# Reading an antibody interface on Immunity protein 22

An aspartate sits on a strand of Immunity protein 22, from Bacillales, between a second aspartate and a pair of phenylalanines. This mix of charge and aromatic surface marks the site where an antibody Fv is modelled.

Target sequence: MINELKQWAIKYDIEKISLASFWLSFNNYIEEDSSEFREVFGDDFDHAFLTVNMESVALFLDKWNETKDNELLSYGFDYVVSYIPIVYKTKKIGLYKLLFTLEGEVFDDFFILE

Starting Fv: VH: EVQLVESGGGLVQPGGSLRLSCAASGFTVSNAIIHWVRQAPGKGLEWVAYIKQRYGLKYYADSVKGRFTISADTSKNTAYLQMNSLRAEDTAVYYCARESPLESYPGLHYWGQGTLVTVSS VL: DIQMTQSPSSLSASVGDRVTITCRASQSIGDDLAWYQQKPGKAPKLLIYSASSLKSGVPSRFSGSRSGTDFTLTISSLQPEDFATYYCQQAFSFLRTFGQGTKVEIK

Structure prediction before any mutation:
Amino acid sequence: MINELKQWAIKYDIEKISLASFWLSFNNYIEEDSSEFREVFGDDFDHAFLTVNMESVALFLDKWNETKDNELLSYGFDYVVSYIPIVYKTKKIGLYKLLFTLEGEVFDDFFILE
Amino acid sequence: EVQLVESGGGLVQPGGSLRLSCAASGFTVSNAIIHWVRQAPGKGLEWVAYIKQRYGLKYYADSVKGRFTISADTSKNTAYLQMNSLRAEDTAVYYCARESPLESYPGLHYWGQGTLVTVSS
Amino acid sequence: DIQMTQSPSSLSASVGDRVTITCRASQSIGDDLAWYQQKPGKAPKLLIYSASSLKSGVPSRFSGSRSGTDFTLTISSLQPEDFATYYCQQAFSFLRTFGQGTKVEIK
């Protein structure tokens, strides 16, 4: 089971896609110059101190039960999540998650800053 | 500067159709989460629809599901609300609003001025 | 469907008063609640997100708190510009339901 998920992640190039997607999202947020972004990084932000690597991959069985509350954050299908901790000046300041169908297609992301 | 400008409101008969536009500036619609929220005259806010354009994710309130379609055109940097089978209870000011793409800052941070839809025979 | 019940539906208060508005969720939503202010003829404006986080530029007299499924918006010292209708909204579900609103009138 573990080796099959690793082979699946290699087959679909999950690490490369996830890191590229992080940088695309990050650069878009900087270009928008949002007040929320500046609250986290401050006016003296230096991207050279930013470190991101794919740390883990998880399989999510989203169709596990038939309860009505599955509509809350349920997608109605199983999927894989890649996890990229966001480290700035050696401190973890957030997490980027990229969501894939079992066919390797990206369908959502979450950019989380503490 | 982020701005949202709604257009396309007007008078329409019950059973008719209307398309609302939400022209965006200061951000790219393909990188955004856009909502439609409506407010009937003298009433409260009612959430209508959600789009995360980058992934084509769409959600609707039960009151409009099957009749309304949210969409976006990246080349025009514009979101749309196609309203079909309109009913008198759809009469409202329709706002488009942008949610922060950062999960840590949920909520509708930017709103347009609204466009009035009147459904009346 | 997550229902958000606001109370009171309206209130009158004097400048300088402490004003409290409550919102109750029909189920657990964690801290996934926002508060909005709307003045007549204007679009709503976000005040508070994640139950208690003050949006940048919003005066510090506004605060939010949570106890279980009960959420509170507090205005510590009411100002004339705070005459408005206030709405809560859950952000737990993709179906982002609003409360019914609370109209704050200045005596």

Structures and outcomes alike are computed, with each sequence change judged from its predicted interface rather than by experiment.

The aspartate is Asp109. The site also takes in helix residues such as Tyr29, Glu32 and Glu36, and a loop carrying Glu71 to Tyr75. The prefixes H: and L: mark the antibody's heavy and light chains, each numbered sequentially; unprefixed residues belong to the target. Each candidate is built from and compared with the template, the best design so far.

## 1. H:F27E

Q: H:Phe27 in CDR-H1 rests against Glu32. What does H:F27E do?

A: It is predicted to impair binding. The glutamate still touches Glu32, probably setting like charges together where a neutral ring sat.

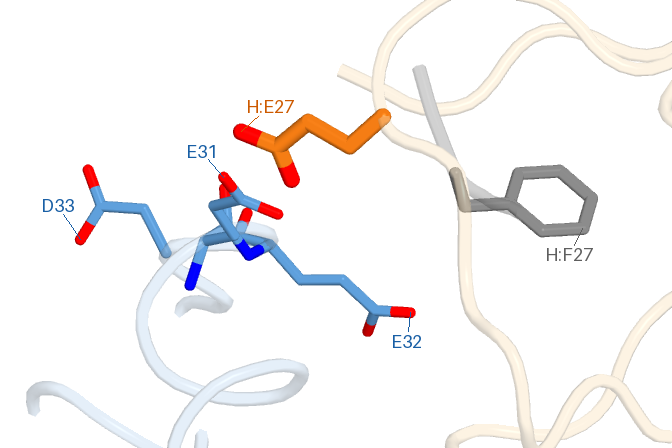
H:F27E near Glu31, Glu32 and Asp33, with the old side chain gray, the new one orange and target residues blue. Here and below, any dashes link polar atoms that lie close in one sampled model; some don't hold up in repeat predictions, and the text doesn't count them.

## 2. H:Y55K

Q: H:Tyr55 in CDR-H2 covers Val106 through Asp109 and hydrogen-bonds to Asp109. Does H:Y55K suit this acidic strand?

A: The predicted effect is strongly negative, and the model cannot place the antibody reliably. A positive charge apparently cannot substitute for the broad ring.

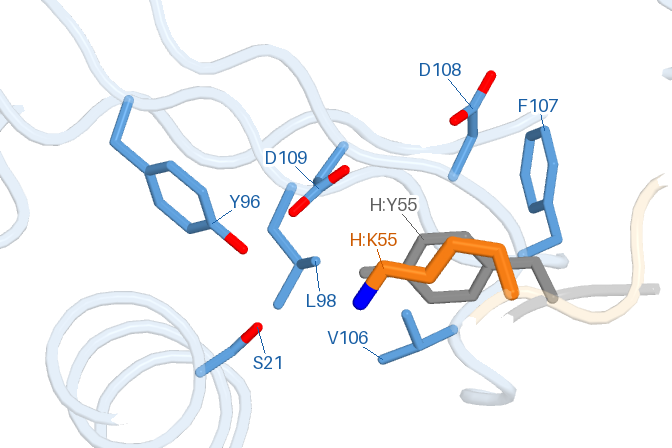
H:Y55K with Val106, Phe107, Asp108 and Asp109.

## 3. H:Y105G

Q: H:Tyr105 in CDR-H3 touches Glu36 and Val40 and hydrogen-bonds to the Glu36 backbone. What follows from H:Y105G?

A: Predicted binding hardly moves. Glycine keeps no lasting contact, but H:Thr28 gains a hydrogen bond to Glu32, and H:Arg98 moves its salt bridge from Glu32 to Asp33. This rearrangement may offset the loss.

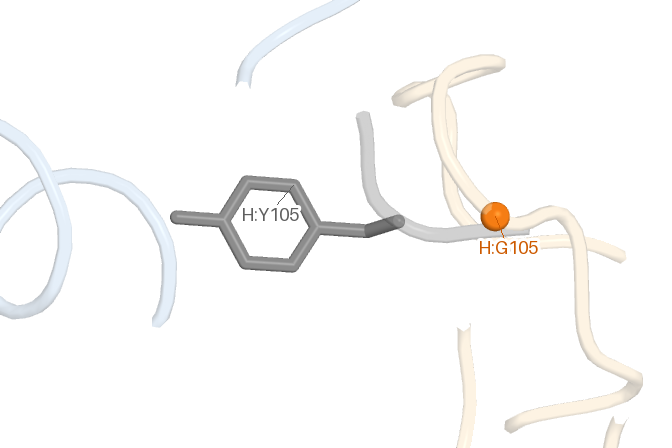
H:Y105G, with the old binder laid onto the new pose.

## 4. L:S56Y + L:F92L

Q: L:Ser56 in CDR-L2 grazes Glu39, and L:Phe92 in CDR-L3 leans on Leu72. How does L:S56Y + L:F92L fare?

A: It is expected neither to help nor to hurt. The tyrosine finds no stable partner, while the leucine still meets Leu72, plausibly preserving the hydrophobic contact.

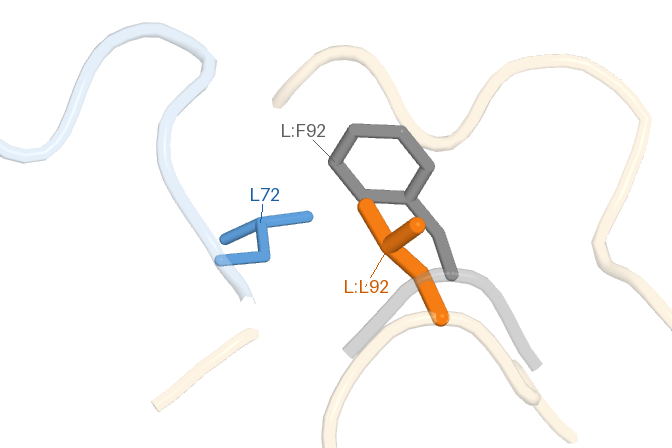
L:F92L beside Leu72.

## 5. L:D32Y

Q: L:Asp32 in CDR-L1 has no persistent contact with the target. Does L:D32Y matter?

A: It is predicted to improve binding, and this candidate becomes the template. The tyrosine makes no lasting contact either, so the effect seems indirect. H:Ser100 gains a hydrogen bond to Glu36, the H:Thr28 backbone gains one to Glu32, and H:Pro101 meets Asp33 while losing its bond to Tyr29. Removing a negative charge may also suit this acidic target.

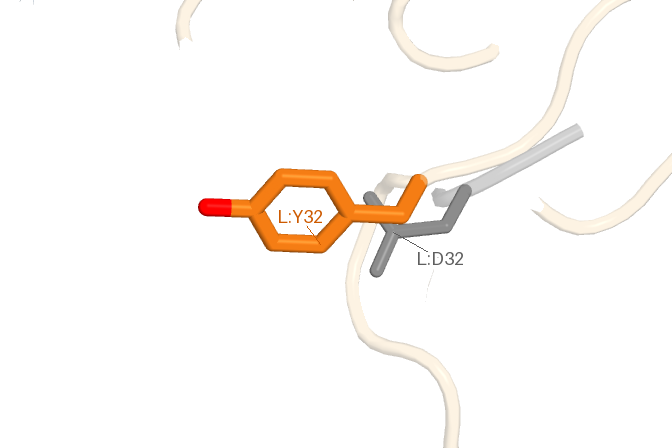
Close-up of L:D32Y.

## 6. H:L102F + L:F92Y

Q: H:Leu102 in CDR-H3 nestles against Tyr29, Phe111 and Leu113, while L:Phe92 now only brushes Leu72 and Leu73. What comes of H:L102F + L:F92Y?

A: The predicted effect is neutral. The phenylalanine adds Glu36 and the tyrosine meets Glu71, but the H:Thr28 backbone bond to Glu32 disappears. Gains and losses may cancel.

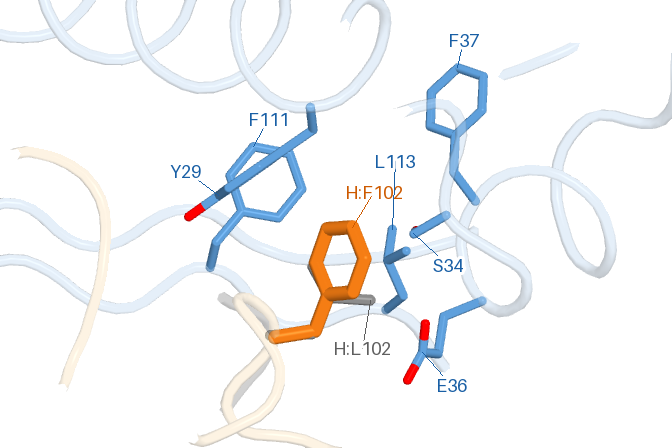
H:L102F among Tyr29, Glu36, Phe111 and Leu113.

## 7. H:T28N + H:Y55W

Q: H:Thr28 in CDR-H1 bonds to Glu32 through backbone and side chain, and H:Tyr55 covers Val106 through Asp109. What about H:T28N + H:Y55W?

A: Predicted binding stays about level. Asparagine retains only the backbone bond. Tryptophan keeps the strand contacts and the Asp109 bond and reaches Leu98, suggesting that either ring can do this job.

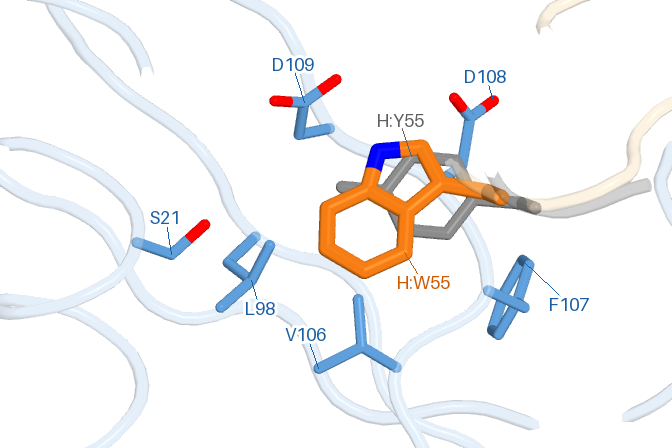
H:Y55W with Leu98 and Val106 through Asp109.

## 8. H:F27L + H:S104D

Q: H:Phe27 touches Glu32, while H:Ser104 in CDR-H3 meets Ile112 and hydrogen-bonds to the Leu113 backbone. How does H:F27L + H:S104D compare?

A: The pair is expected to hurt. Leucine still touches Glu32, but aspartate loses the bond and merely skims Ile112, Leu113 and Glu114. An acid near Glu114 is a plausible cause, though neither replacement is tested alone.

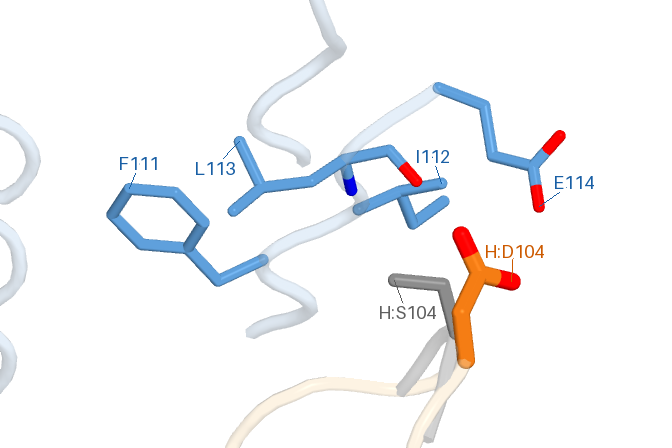
H:S104D near Ile112, Leu113 and Glu114.

## 9. L:Q27W + L:F94Y

Q: L:Gln27 in CDR-L1 just reaches Leu72, and L:Phe94 in CDR-L3 lies against Tyr75. What does L:Q27W + L:F94Y bring?

A: Little change is predicted. Tryptophan contacts Leu72 and Leu73, and tyrosine adds hydrogen bonds to Tyr75 and Asp108. Why these additions yield no gain is unclear.

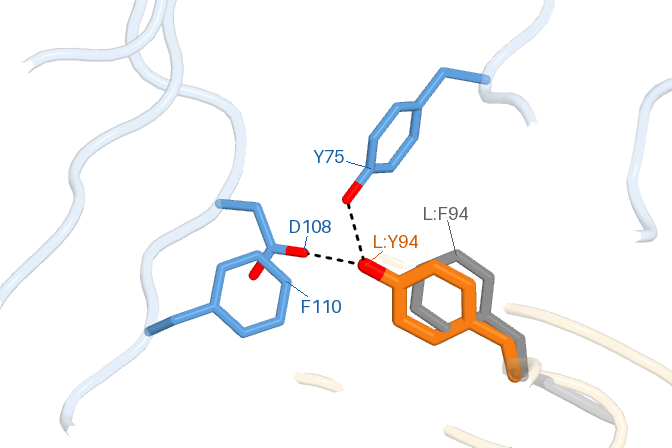
L:F94Y with Tyr75, Asp108 and Phe110.

## 10. H:Y59S

Q: H:Tyr59 in CDR-H2 makes only glancing contact with Tyr75. What happens with H:Y59S?

A: The predicted effect is negative. Serine has no lasting target contact, but so small a loss hardly explains the result. The ring may support neighbouring binder residues.

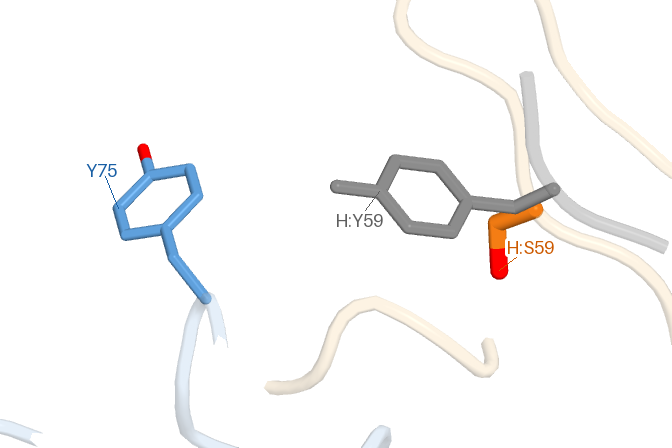
H:Y59S beside Tyr75.

## 11. H:T28G + H:L57Y

Q: H:Thr28 hydrogen-bonds to Glu32, and H:Leu57 in CDR-H2 sits against Asp108. Where does H:T28G + H:L57Y lead?

A: It is predicted to impair binding greatly. Glycine keeps just the backbone bond, and tyrosine contacts Phe107 instead of Asp108. Asparagine lost the same side-chain bond in candidate 7 without evident cost, which casts suspicion on the bulky tyrosine, although glycine's flexibility could contribute.

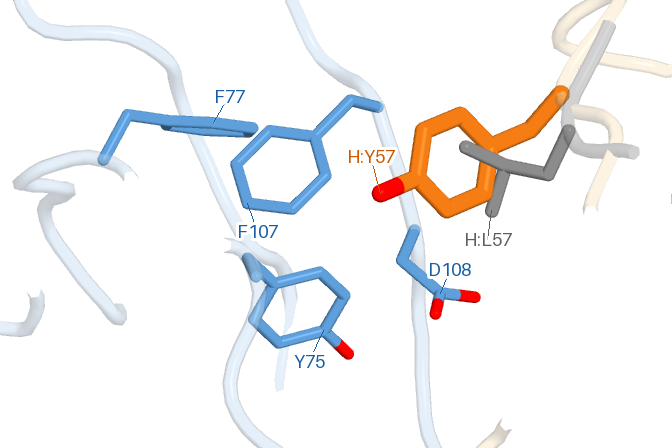
H:L57Y with Tyr75, Phe107 and Asp108.

## 12. L:F94D

Q: L:Phe94 rests on Tyr75. What is the effect of L:F94D?

A: This replacement is expected to hurt. Aspartate holds no steady partner, and a new bond from L:Ser56 to Glu39 does not compensate. Losing the ring and placing an acid near Asp108 probably both count.

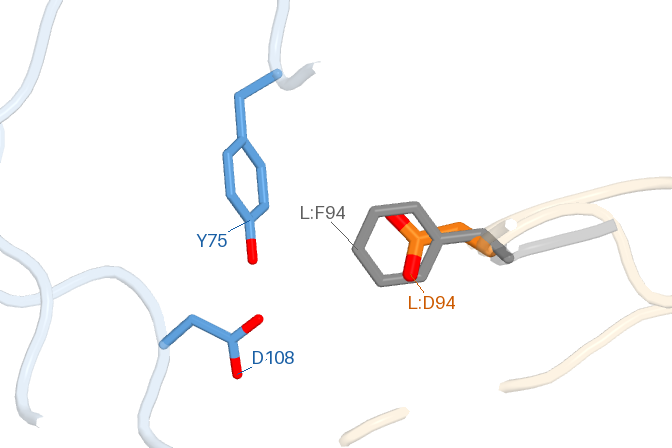
L:F94D near Tyr75 and Asp108.

## 13. H:K52D + L:S93P

Q: H:Lys52 in CDR-H2 forms salt bridges with Asp108 and Asp109 and bonds to the Asp109 backbone. L:Ser93 in CDR-L3 brushes Glu71 and Leu72. How does H:K52D + L:S93P fare?

A: The predicted effect is severely negative, leaving no trustworthy placement of the antibody. Charge reversal facing two aspartates is the likeliest reason, but proline could also distort its loop.

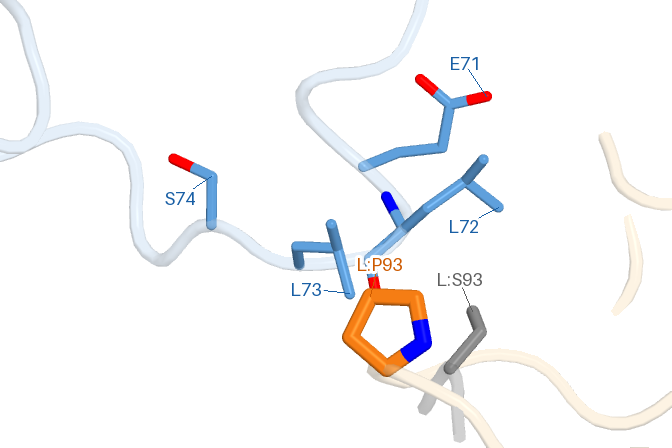
L:S93P near Glu71, Leu72 and Leu73, with the variant laid onto the earlier design's pose.

## 14. L:F94H

Q: L:Phe94 has Tyr75 as its partner. What does L:F94H change?

A: Predicted binding is much the same. Histidine keeps Tyr75, touches Leu72 and hydrogen-bonds to its backbone. Together with the tyrosine and aspartate results, this suggests that a ring is what counts here.

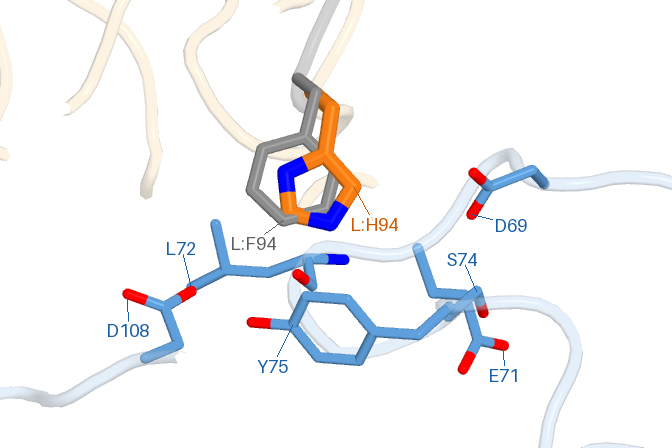
L:F94H with Leu72, Tyr75 and Asp108.

## 15. H:L102F

Q: H:Leu102 contacts Tyr29, Phe111 and Leu113. What does H:L102F do alone?

A: No real difference is predicted. The ring adds Glu36 and Phe37, but the H:Thr28 backbone bond, the H:Ser100 bond and the H:Pro101 contact with Asp33 vanish. The extra bulk seems to trade one set of contacts for another.

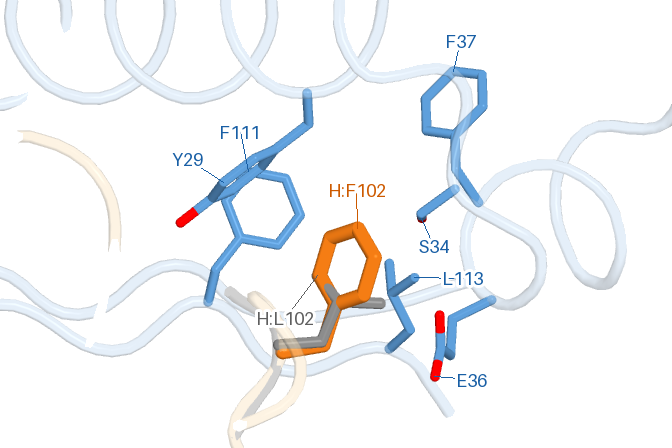
H:L102F among Tyr29, Glu36, Phe37, Phe111 and Leu113.

## 16. H:E103S + L:F92Y

Q: H:Glu103 in CDR-H3 touches Phe110 and Ile112 and pairs backbone to backbone with Phe111. L:Phe92 skims Leu72 and Leu73. What results from H:E103S + L:F92Y?

A: The pair is predicted to improve binding and becomes the template. Serine gives up Ile112, keeps Phe110 and the backbone pairing, and adds a side-chain bond to the Phe111 backbone. Tyrosine settles against Glu71 and Leu72, and L:Ser56 bonds to Glu39. The added bonds and the removal of an acid may explain the gain, but neither replacement is isolated.

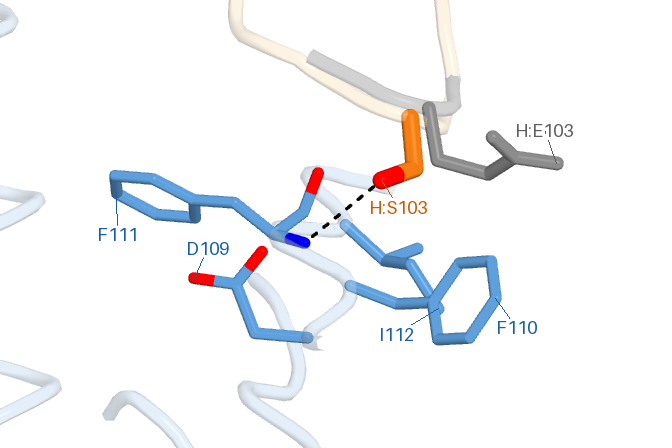
H:E103S beside Phe110, Phe111 and Ile112.

## What this target wants

The best design overall carries L:D32Y + H:E103S + L:F92Y. Its interface is confidently modelled, and its predicted binding is far better than the starting design's.

Final Fv: VH: EVQLVESGGGLVQPGGSLRLSCAASGFTVSNAIIHWVRQAPGKGLEWVAYIKQRYGLKYYADSVKGRFTISADTSKNTAYLQMNSLRAEDTAVYYCARESPLSSYPGLHYWGQGTLVTVSS VL: DIQMTQSPSSLSASVGDRVTITCRASQSIGDYLAWYQQKPGKAPKLLIYSASSLKSGVPSRFSGSRSGTDFTLTISSLQPEDFATYYCQQAYSFLRTFGQGTKVEIK

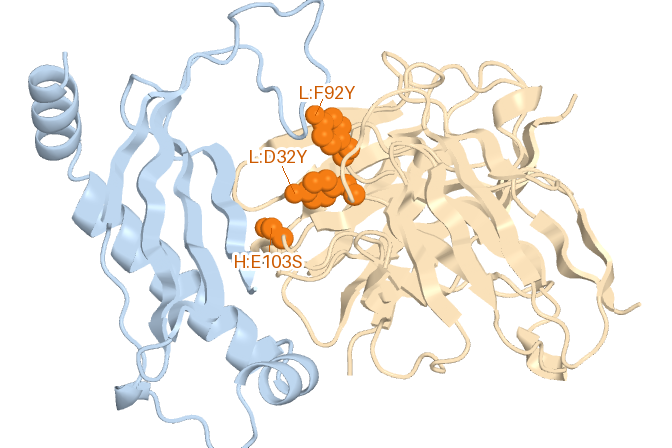
The whole final complex, with the target pale blue, the binder pale orange and side chains that differ from the start as orange spheres.

Around Asp108 and Asp109, the predictions favor keeping positive H:Lys52, a large aromatic at H:55 and the compact H:Leu57, with H:Tyr59 nearby. H:Arg54 also forms a salt bridge to Asp109, though it is never varied.

Along Phe110 to Leu113, they favor leucine or phenylalanine at H:102 and, on evidence from paired replacements, small hydroxyl side chains at H:103 and H:104 that bond to the target's backbone. In the light chain, they favor a ring at L:94 against Tyr75 and tyrosine at L:32, with tyrosine at L:92 part of the best combination.

Above all, the predictions argue against adding acids or stripping the rings from H:55, H:59 and L:94. Every candidate that introduces an aspartate or glutamate is predicted to bind worse, and both improvements remove one. Extra contacts alone often leave predicted binding unchanged.